Client: The target is the biotin carboxyl carrier protein subunit of acetyl-CoA carboxylase from Bacteroidota, or possibly one domain of it: MRYKEAPKECKPFVVENGQYNTMLTTKYVSREKYAPHDPKKISAVIPGTVREIFVREGKRVKKGDNLLILEAMKMMNNIVSPMDGIIKSIHVTNGTVVPKAHLLLEFE

The starting design is a 71-residue minibinder: GERIYILYIEVYPPGGGHDAPIFKHAKEFKVEEDVEEKEVEKEIKKYIKEFIKNASDNDKFKFFIEEEDDQ

Predicted structure:
């Protein structure tokens, strides 16, 4: 499915809890914890089941390339590369059930 | 028959300065033609809350919604 930029002129949707002001504009929700971030380690964004892996150890990838499919919330979701690089190691296989933040793969 | 709304969710790495998401999610909401926009909003809000509840702690989200044309 192709992503589009948010429209420049949008009608507001009001979302309770104060975290979301409208459904028709771009919004950020940020939650930060004091935890080390290693940009070379790609972890599961949400809990799910690995369904397809598009890369192998040693493969060169570009920023935005699909790395694997994680089935979560009844949908097939793309885990994508945040950077150009070479895949060093893959820590999951098809069918692996992962909790959130579980290490999926690393870059060299 | 039906109206279709597509919710797009993108998750970005922490620390700023990144222009590419690490996670892309799209969810269709199919509603009958006579459903009010407020009811569609409620359904989408529930979905977003569930997604954020389950998401990891490096959560910079971008949300946007598209309605398919030609009703």
């Amino acid at each position: 499915m192709r992503y589009k930029e948010a429209p420049k002129e949008c009608k507001p949707f009001v979302v309770e809890n104060g975290q979301y002001n409208t459904m028709l504009t771009t919004k950020y929700v940020s939650r930060e914890k004091y935890a080390p971030h290693d940009p070379k380690k790609i972890s599961a964004v949400i809990p799910g089941t690995v369904r397809e892996i598009f890369v192998r150890e040693g493969k060169r990838v570009k920023k935005g390339d699909n790395l694997l499919i994680l089935e979560a919330m009844k949908m097939m979701n793309n885990i994508v590369s945040p950077m150009d690089g070479i895949i060093k190691s893959i820590h999951v296989t098809n069918g692996t059930v992962v909790p959130k933040a579980h290490l999926l793969l690393e870059f060299e | 028959g039906e109206r279709i709304y597509i919710l797009y969710i993108e998750v970005y790495p922490p620390g700023g300065g990144h222009d590419a998401p690490i996670f892309k999610h799209a969810k269709e909401f199919k509603v009958e033609e006579d459903v009010e926009e407020k009811e569609v909003e409620k359904e989408i809000k529930k979905y977003i809350k569930e997604f954020i509840k389950n998401a990891s702690d490096n959560d910079k989200f971008k949300f946007f919604i598209e309605e398919e044309d030609d009703q």

How does it sit on the target?

Consultant: The prediction finds no reliable placement for it. All the structures and outcomes here are computed, so any statement about binding describes a modelled interface that no experiment has tested.

Client: The first round makes N54Q in the binder's helix and F61L in its third strand. What happens?

Consultant: Predicted affinity increases. The binder now takes a defined position, with Q54 against target I46 and L61 just grazing target V29 and R31. The longer glutamine may reach I46 more easily, but either change could be responsible. This becomes the working design.

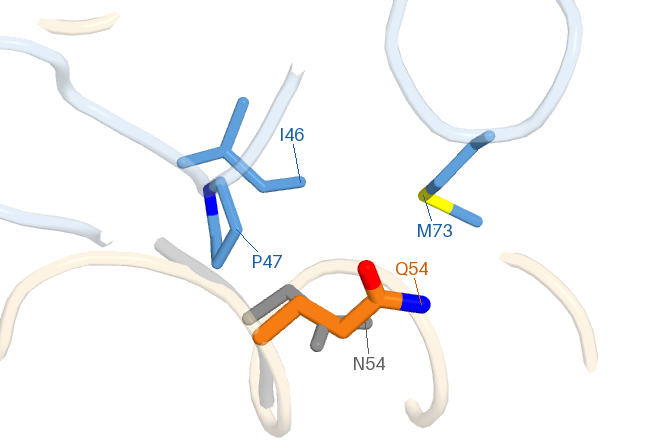
N54Q is shown with the old side chain in gray, the new one in orange, and target I46, P47 and M73 in blue. The close-ups each come from a single predicted structure, whose polar contacts are dashed; some don't hold up in repeat predictions, and the text doesn't count them.

Client: What about F64L and I65L, both in the third strand?

Consultant: That variant is expected to be a weaker binder. F64 rests on target A6 and P7, and I65 on target F13 and T22, but with two leucines the binder can no longer be placed reliably. Both positions remain hydrophobic, so shape may matter in this particular arrangement. Neither change is kept.

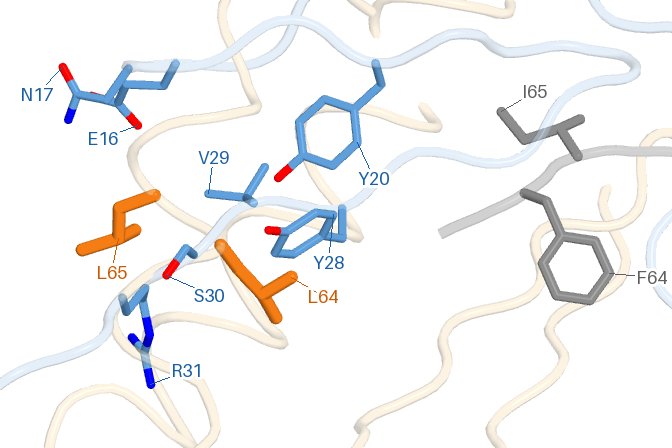
F64L and I65L are overlaid on the earlier pose, near target Y20, Y28, V29 and R31.

Client: And K62P with F63H, in the same strand?

Consultant: They come out behind in the prediction and are dropped. K62 has no lasting contact, F63 lies against target Y20, and the variant loses its defined position. Proline lacks the backbone NH used in strand pairing, and histidine is more polar than phenylalanine, so either could contribute.

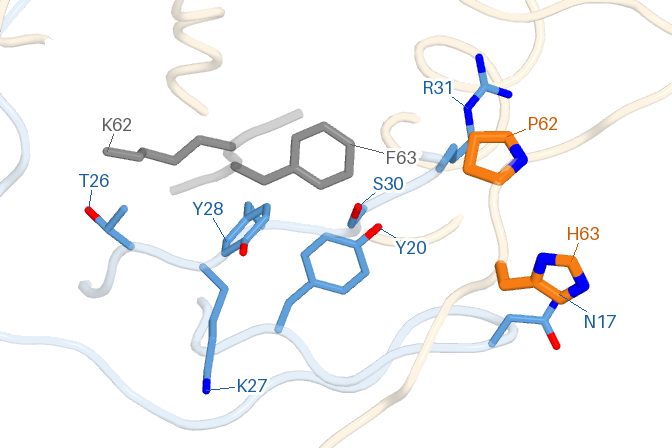
K62P and F63H are overlaid on the earlier pose, near target Y20, T26, K27 and Y28.

Client: How do E10H in the first strand, A20V in a loop and Y47H in the helix fare?

Consultant: They come out ahead in the prediction, and all three join the working design. The contacts don't explain why. H10 gives up the glutamate's hydrogen bond to target Y3, V20 keeps target K63 but loses P82, and H47 meets target M73 as the tyrosine does. Binder Y8, I48 and F63 also lose packing.

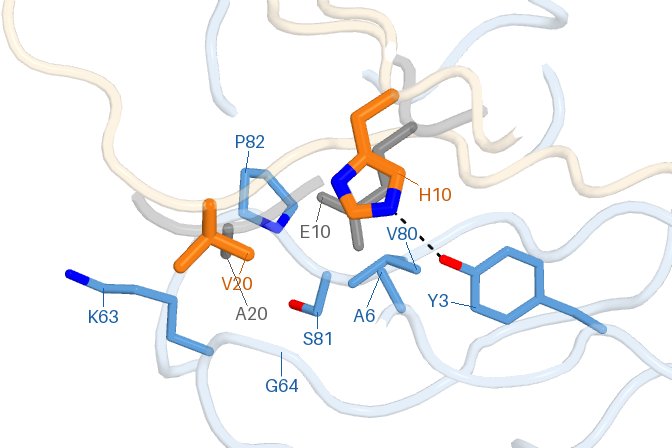
A20V and E10H appear with target Y3, K63 and P82.

Client: Suppose the second strand takes F23H and K27F, and the helix E50G.

Consultant: Predicted affinity decreases sharply, so the working design stands. In it, F23 nestles among target V45, I46, N77 and I79, while K27 meets target M75 and E50 meets target M73. The variant has no dependable placement. A polar ring may suit that largely hydrophobic patch poorly, and glycine can destabilize a helix, but the effects aren't separated.

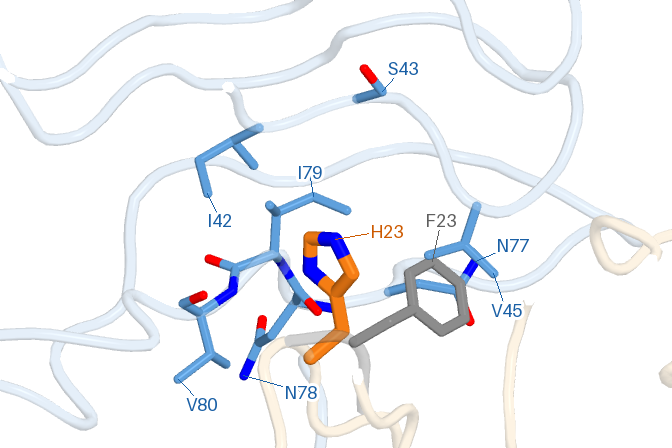
F23H is overlaid on the earlier pose, beside target V45, N77 and I79.

Client: What do I22L and E28Q in the second strand do, with E67D in the third?

Consultant: The result is expected to be a weaker binder and is set aside. L22 preserves the backbone hydrogen bond with target V80 but loses the isoleucine's packing against target P82. Position 28 stays uninvolved, and D67 only brushes target A6. The binder shifts, and its I65 leaves target F13. Position 22 may prefer a beta-branched residue, a shape that generally suits strands.

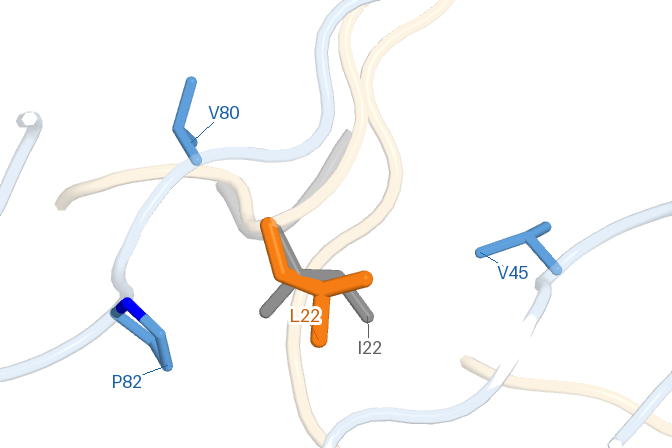
I22L appears with target V45, V80 and P82.

Client: Next are K45R in the helix and D57P in a loop.

Consultant: The pair comes out behind in the prediction and isn't kept. D57's salt bridge to target K33 gives way to a glancing contact with target Y28, while R45 merely approaches target V15 and E16. Binder Q54 gains a backbone hydrogen bond to target K100, but binder S56 loses its own with target V45. Losing those loop attachments is a plausible cost.

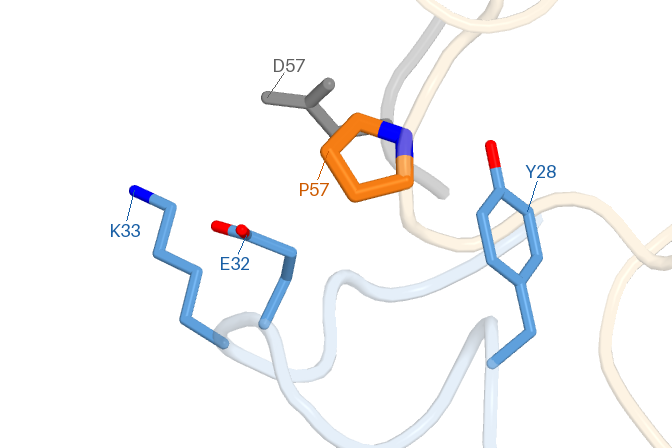
D57P appears with target Y28, E32 and K33.

Client: What about the loop changes P14L and D57Y, plus F63Q?

Consultant: Predicted affinity decreases, and none is retained. Position 14 moves from target H37 to V29, position 57 trades its salt bridge for packing against target Y34, and position 63 remains unengaged. As the binder shifts, S56 swaps its backbone bond with target V45 for one to target K100, and I65 leaves target F13. Again, new contacts seem not to repay those lost.

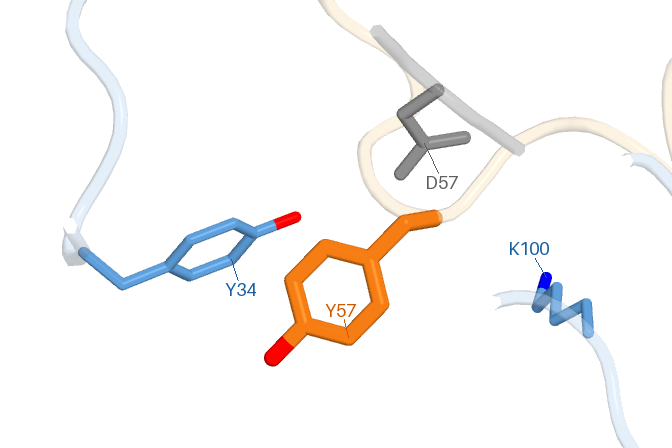
D57Y appears near target Y34 and K100, with the old binder overlaid on the new pose.

Client: And V11T, A26R and L61R, one in each strand?

Consultant: That design is expected to be a weaker binder, so the working design stays. V11 sits against target V45, which the more polar threonine scarcely reaches. R26 only skims target M75 and N77, and R61 target V45. The binder moves, bringing H25 onto target M73 and S56 onto target K100. Poorer hydrophobic cover of V45 may be part of the loss.

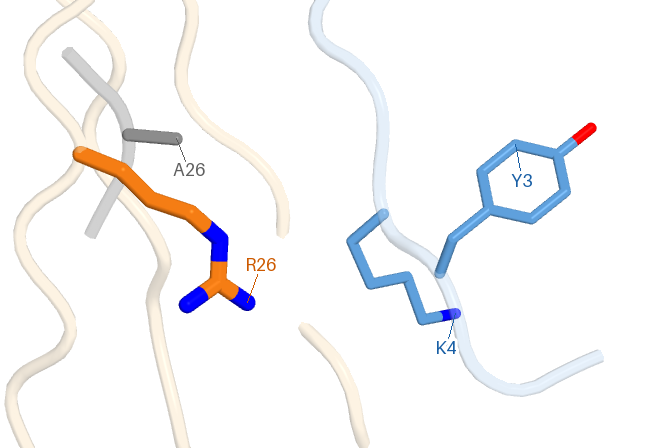
A26R appears with target Y3 and K4.

Client: What if loop residue 59 takes D59Y, and L61F restores the original phenylalanine?

Consultant: Predicted affinity is about the same. Y59 settles against target V45, which the aspartate only grazes, and F61 lightly touches target T25 and T26. The pose adjusts and binder F63 meets T25, but the added packing brings no clear benefit. The pair isn't adopted.

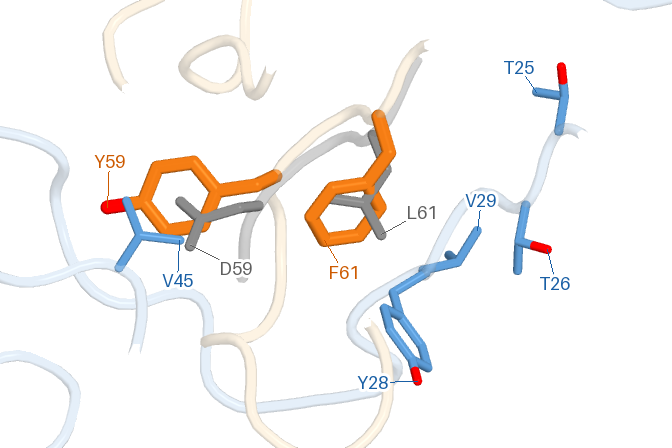
L61F and D59Y appear with target T25, T26 and V45.

Client: How about K24M in the second strand with F63Y?

Consultant: They come out behind in the prediction and are discarded. M24 keeps the backbone hydrogen bond with target N78, while its packing moves from target V80 to Y3 and N78. Y63 reaches target K27, and in the shifted pose binder Y8, F23 and F64 gain contacts too. These contacts offer no clear reason for the decline.

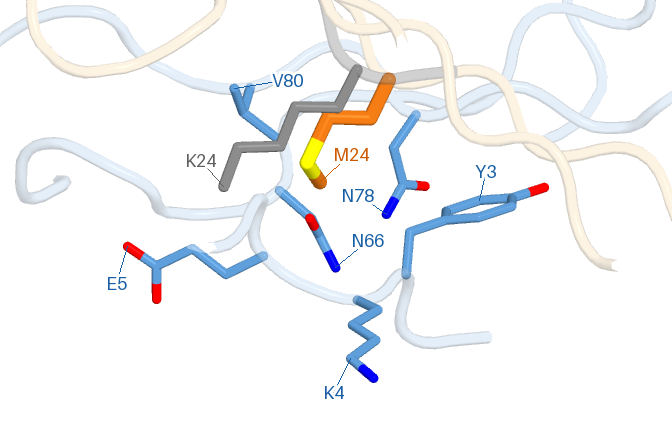
K24M appears with target Y3, E5, N78 and V80.

Client: D59Y returns, now with K60R at the start of the third strand. What then?

Consultant: This is expected to be a stronger binder, and it becomes the working design. Y59 again covers target V45, and R60 lies against target Y28, where the lysine has no stable partner. The pose shifts, and binder S56 adds a hydrogen bond to the backbone of V45. Arginine's flat guanidinium group suits aromatic rings, which may help, though K60R is never seen without D59Y.

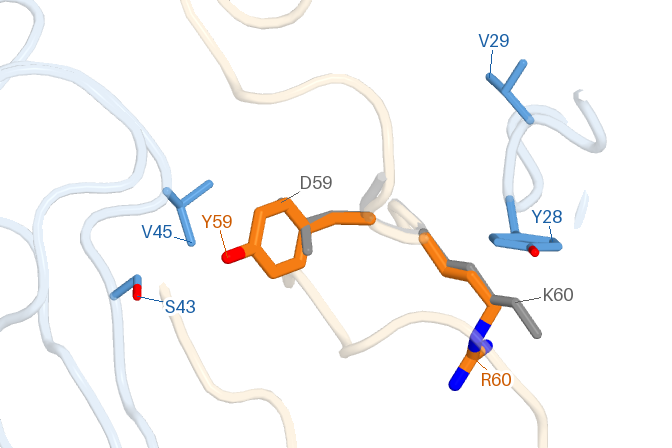
D59Y and K60R appear with target Y28 and V45.

Client: What comes of F23Y, F63Y and I65A?

Consultant: They fall far behind in the prediction and are all dropped. Y23 keeps the phenylalanine's neighbors and even adds a hydrogen bond to target N77. Y63 rests on target T25, A65 makes only faint contacts, as the isoleucine does, and binder Q54 loses target I46. Like histidine, tyrosine at 23 may be too polar for that patch, though alanine at 65 also removes hydrophobic bulk.

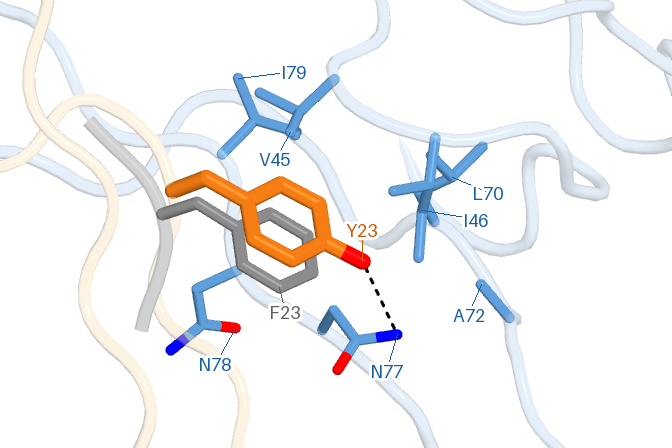
F23Y appears among target V45, I46, N77 and I79.

Client: And I22V, with the loop changes H18Y and S56A?

Consultant: Predicted affinity increases, and all three carry forward. Y18 reaches target P82, where the histidine has no steady partner, and binder V20 joins it. V22, beta-branched like isoleucine, retains both P82 and the backbone bond with target V80. A56 loses the serine's side-chain hydrogen bond but keeps the backbone bond with target V45 and meets target K100. Fuller packing around the proline ring is one possible explanation.

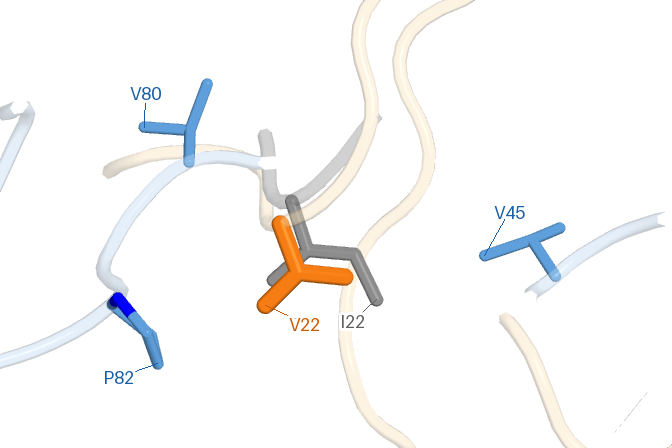
I22V appears with target V45, V80 and P82.

Client: What about A26S in the second strand and E66S in the third?

Consultant: The pair comes out ahead in the prediction and enters the working design. Where A26 only brushes target M75, S26 rests against target Y3 and hydrogen-bonds to the backbone of target K4. S66, unlike the glutamate, contacts target P7, and binder Y8 gains target Y3, E5 and A6. Together, the serines seem to help the target's N-terminal stretch lie along the binder's sheet.

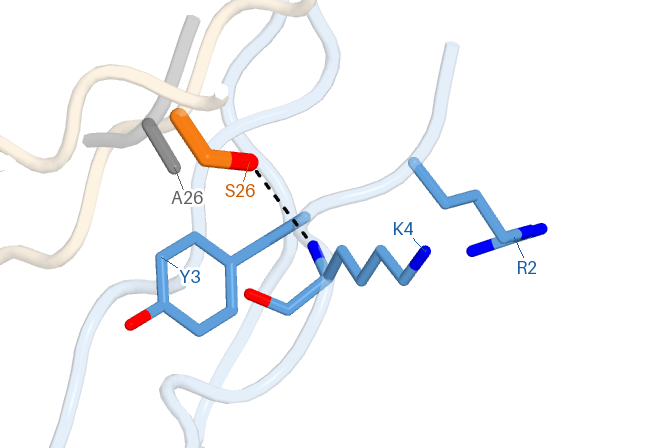
A26S appears with target R2, Y3 and K4.

Client: How do K45R and I52L in the helix fare with I65L?

Consultant: They come out level in the prediction, so the working design stands. R45 moves from target V15 to F13 and bonds to the backbone of target V14, while L52 loses a faint touch on target K27. L65 keeps F13 and adds a backbone bond with target K11. Gains at binder I48 and F63 may be offset by losses at binder Y18, V20 and F64.

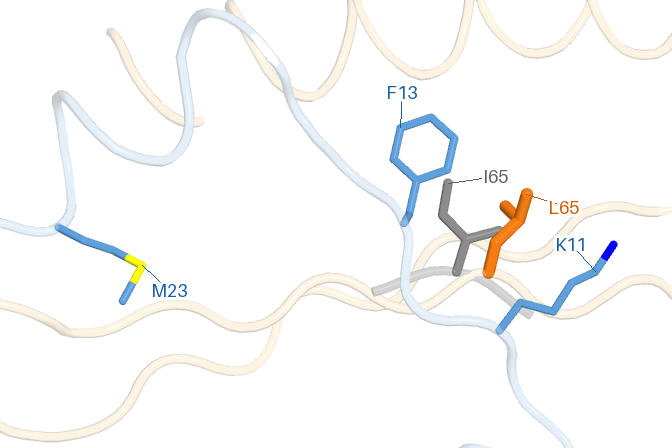
I65L appears with target K11, F13 and M23.

Client: And K45R with L61M and the loop change E33K?

Consultant: Predicted affinity is essentially unchanged, and none is kept. R45 retains target V15, adding target F13 and the V14 backbone bond. Position 33 has no steady contact either way, and M61 loses the leucine's light touches on target T25 through K27. Binder Y8, V22 and I48 gain packing, perhaps balanced by Q54 leaving target I46.

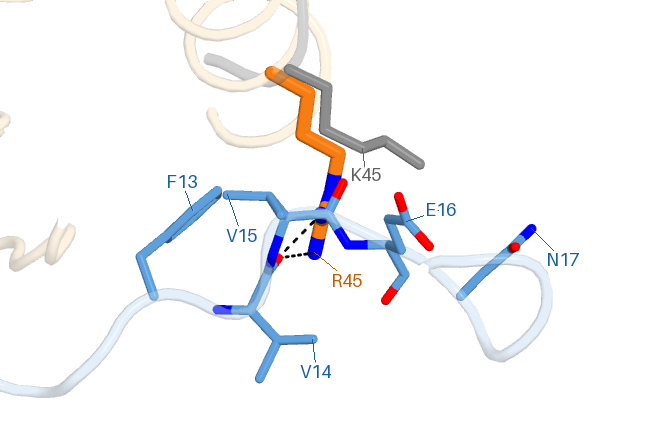
K45R appears with target F13, V14 and V15.

Client: What if K45R is paired with K49R, a helical turn away?

Consultant: That variant is expected to bind about as well, and isn't adopted. R45 only grazes target V15 and E16, in place of the lysine's firmer contact with V15. R49 just reaches target Y20, and binder Y8 adds target C10. Arginine at 45 finds different partners from round to round, with no evident advantage.

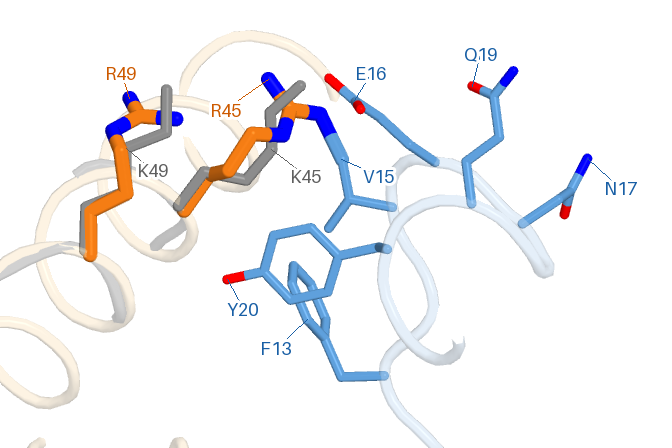
K45R and K49R appear with target V15, E16 and Y20.

Client: What about L7I in the first strand with F64L?

Consultant: The prediction puts it level with the working design, which stays. Position 7 has no lasting target contact in either form. L64 keeps target C10 but loses A6, while binder Y8 gains C10, and binder K45 and I48 gain target F13. The aromatic ring at 64 appears dispensable in this setting.

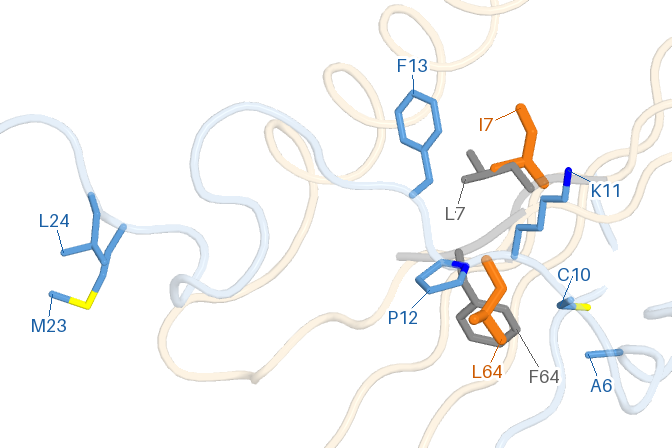
F64L and L7I appear with target A6, C10 and F13.

Client: Which design is best overall?

Consultant: The working design, which is expected to be a far stronger binder than the start and has a confidently modelled interface. It carries E10H, H18Y, A20V, I22V, A26S, Y47H, N54Q, S56A, D59Y, K60R, F61L and E66S: GERIYILYIHVYPPGGGYDVPVFKHSKEFKVEEDVEEKEVEKEIKKHIKEFIKQAADNYRLKFFISEEDDQ

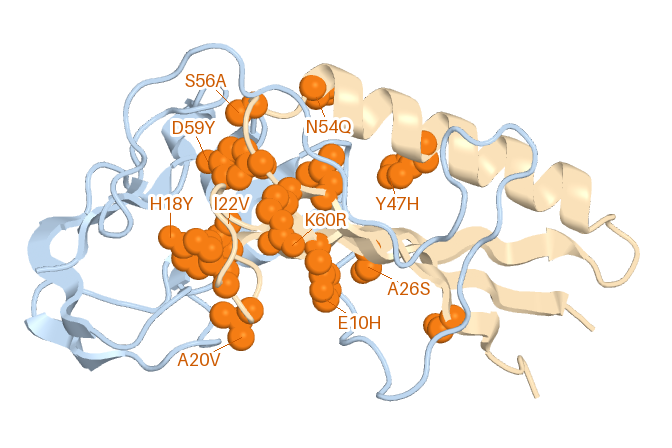
The whole final complex shows the target in pale blue and the binder in pale orange, with side chains that differ from the start as orange spheres.

Client: So what does this target want from a binder?

Consultant: The predictions favor a binder strand paired with the target's, through backbone bonds from binder 22 and 24 to target V80 and N78. Between them, phenylalanine at 23 fits against target V45, I46 and I79. Binder V11 and Y59 add hydrophobic cover for V45, a small residue at 56 bonds to its backbone, and binder H47, F51 and Q54 cover the patch at target I46 and M73.

Around that center, they favor an aromatic residue at binder 18 and valines at 20 and 22 around target P82, plus arginine at 60 against target Y28. Binder Y8 and small polar residues at 26 and 66 accommodate the target's N-terminal stretch, while sizeable hydrophobic side chains at 64 and 65 meet target C10 and F13.

They weigh most heavily against combinations that put a more polar ring at binder 23. They also disfavor those with leucine at 22, a polar residue at 11, or replacements for D57 or F63. Because every round combines changes, these preferences are inferences, and extra contacts alone are a poor guide to predicted affinity.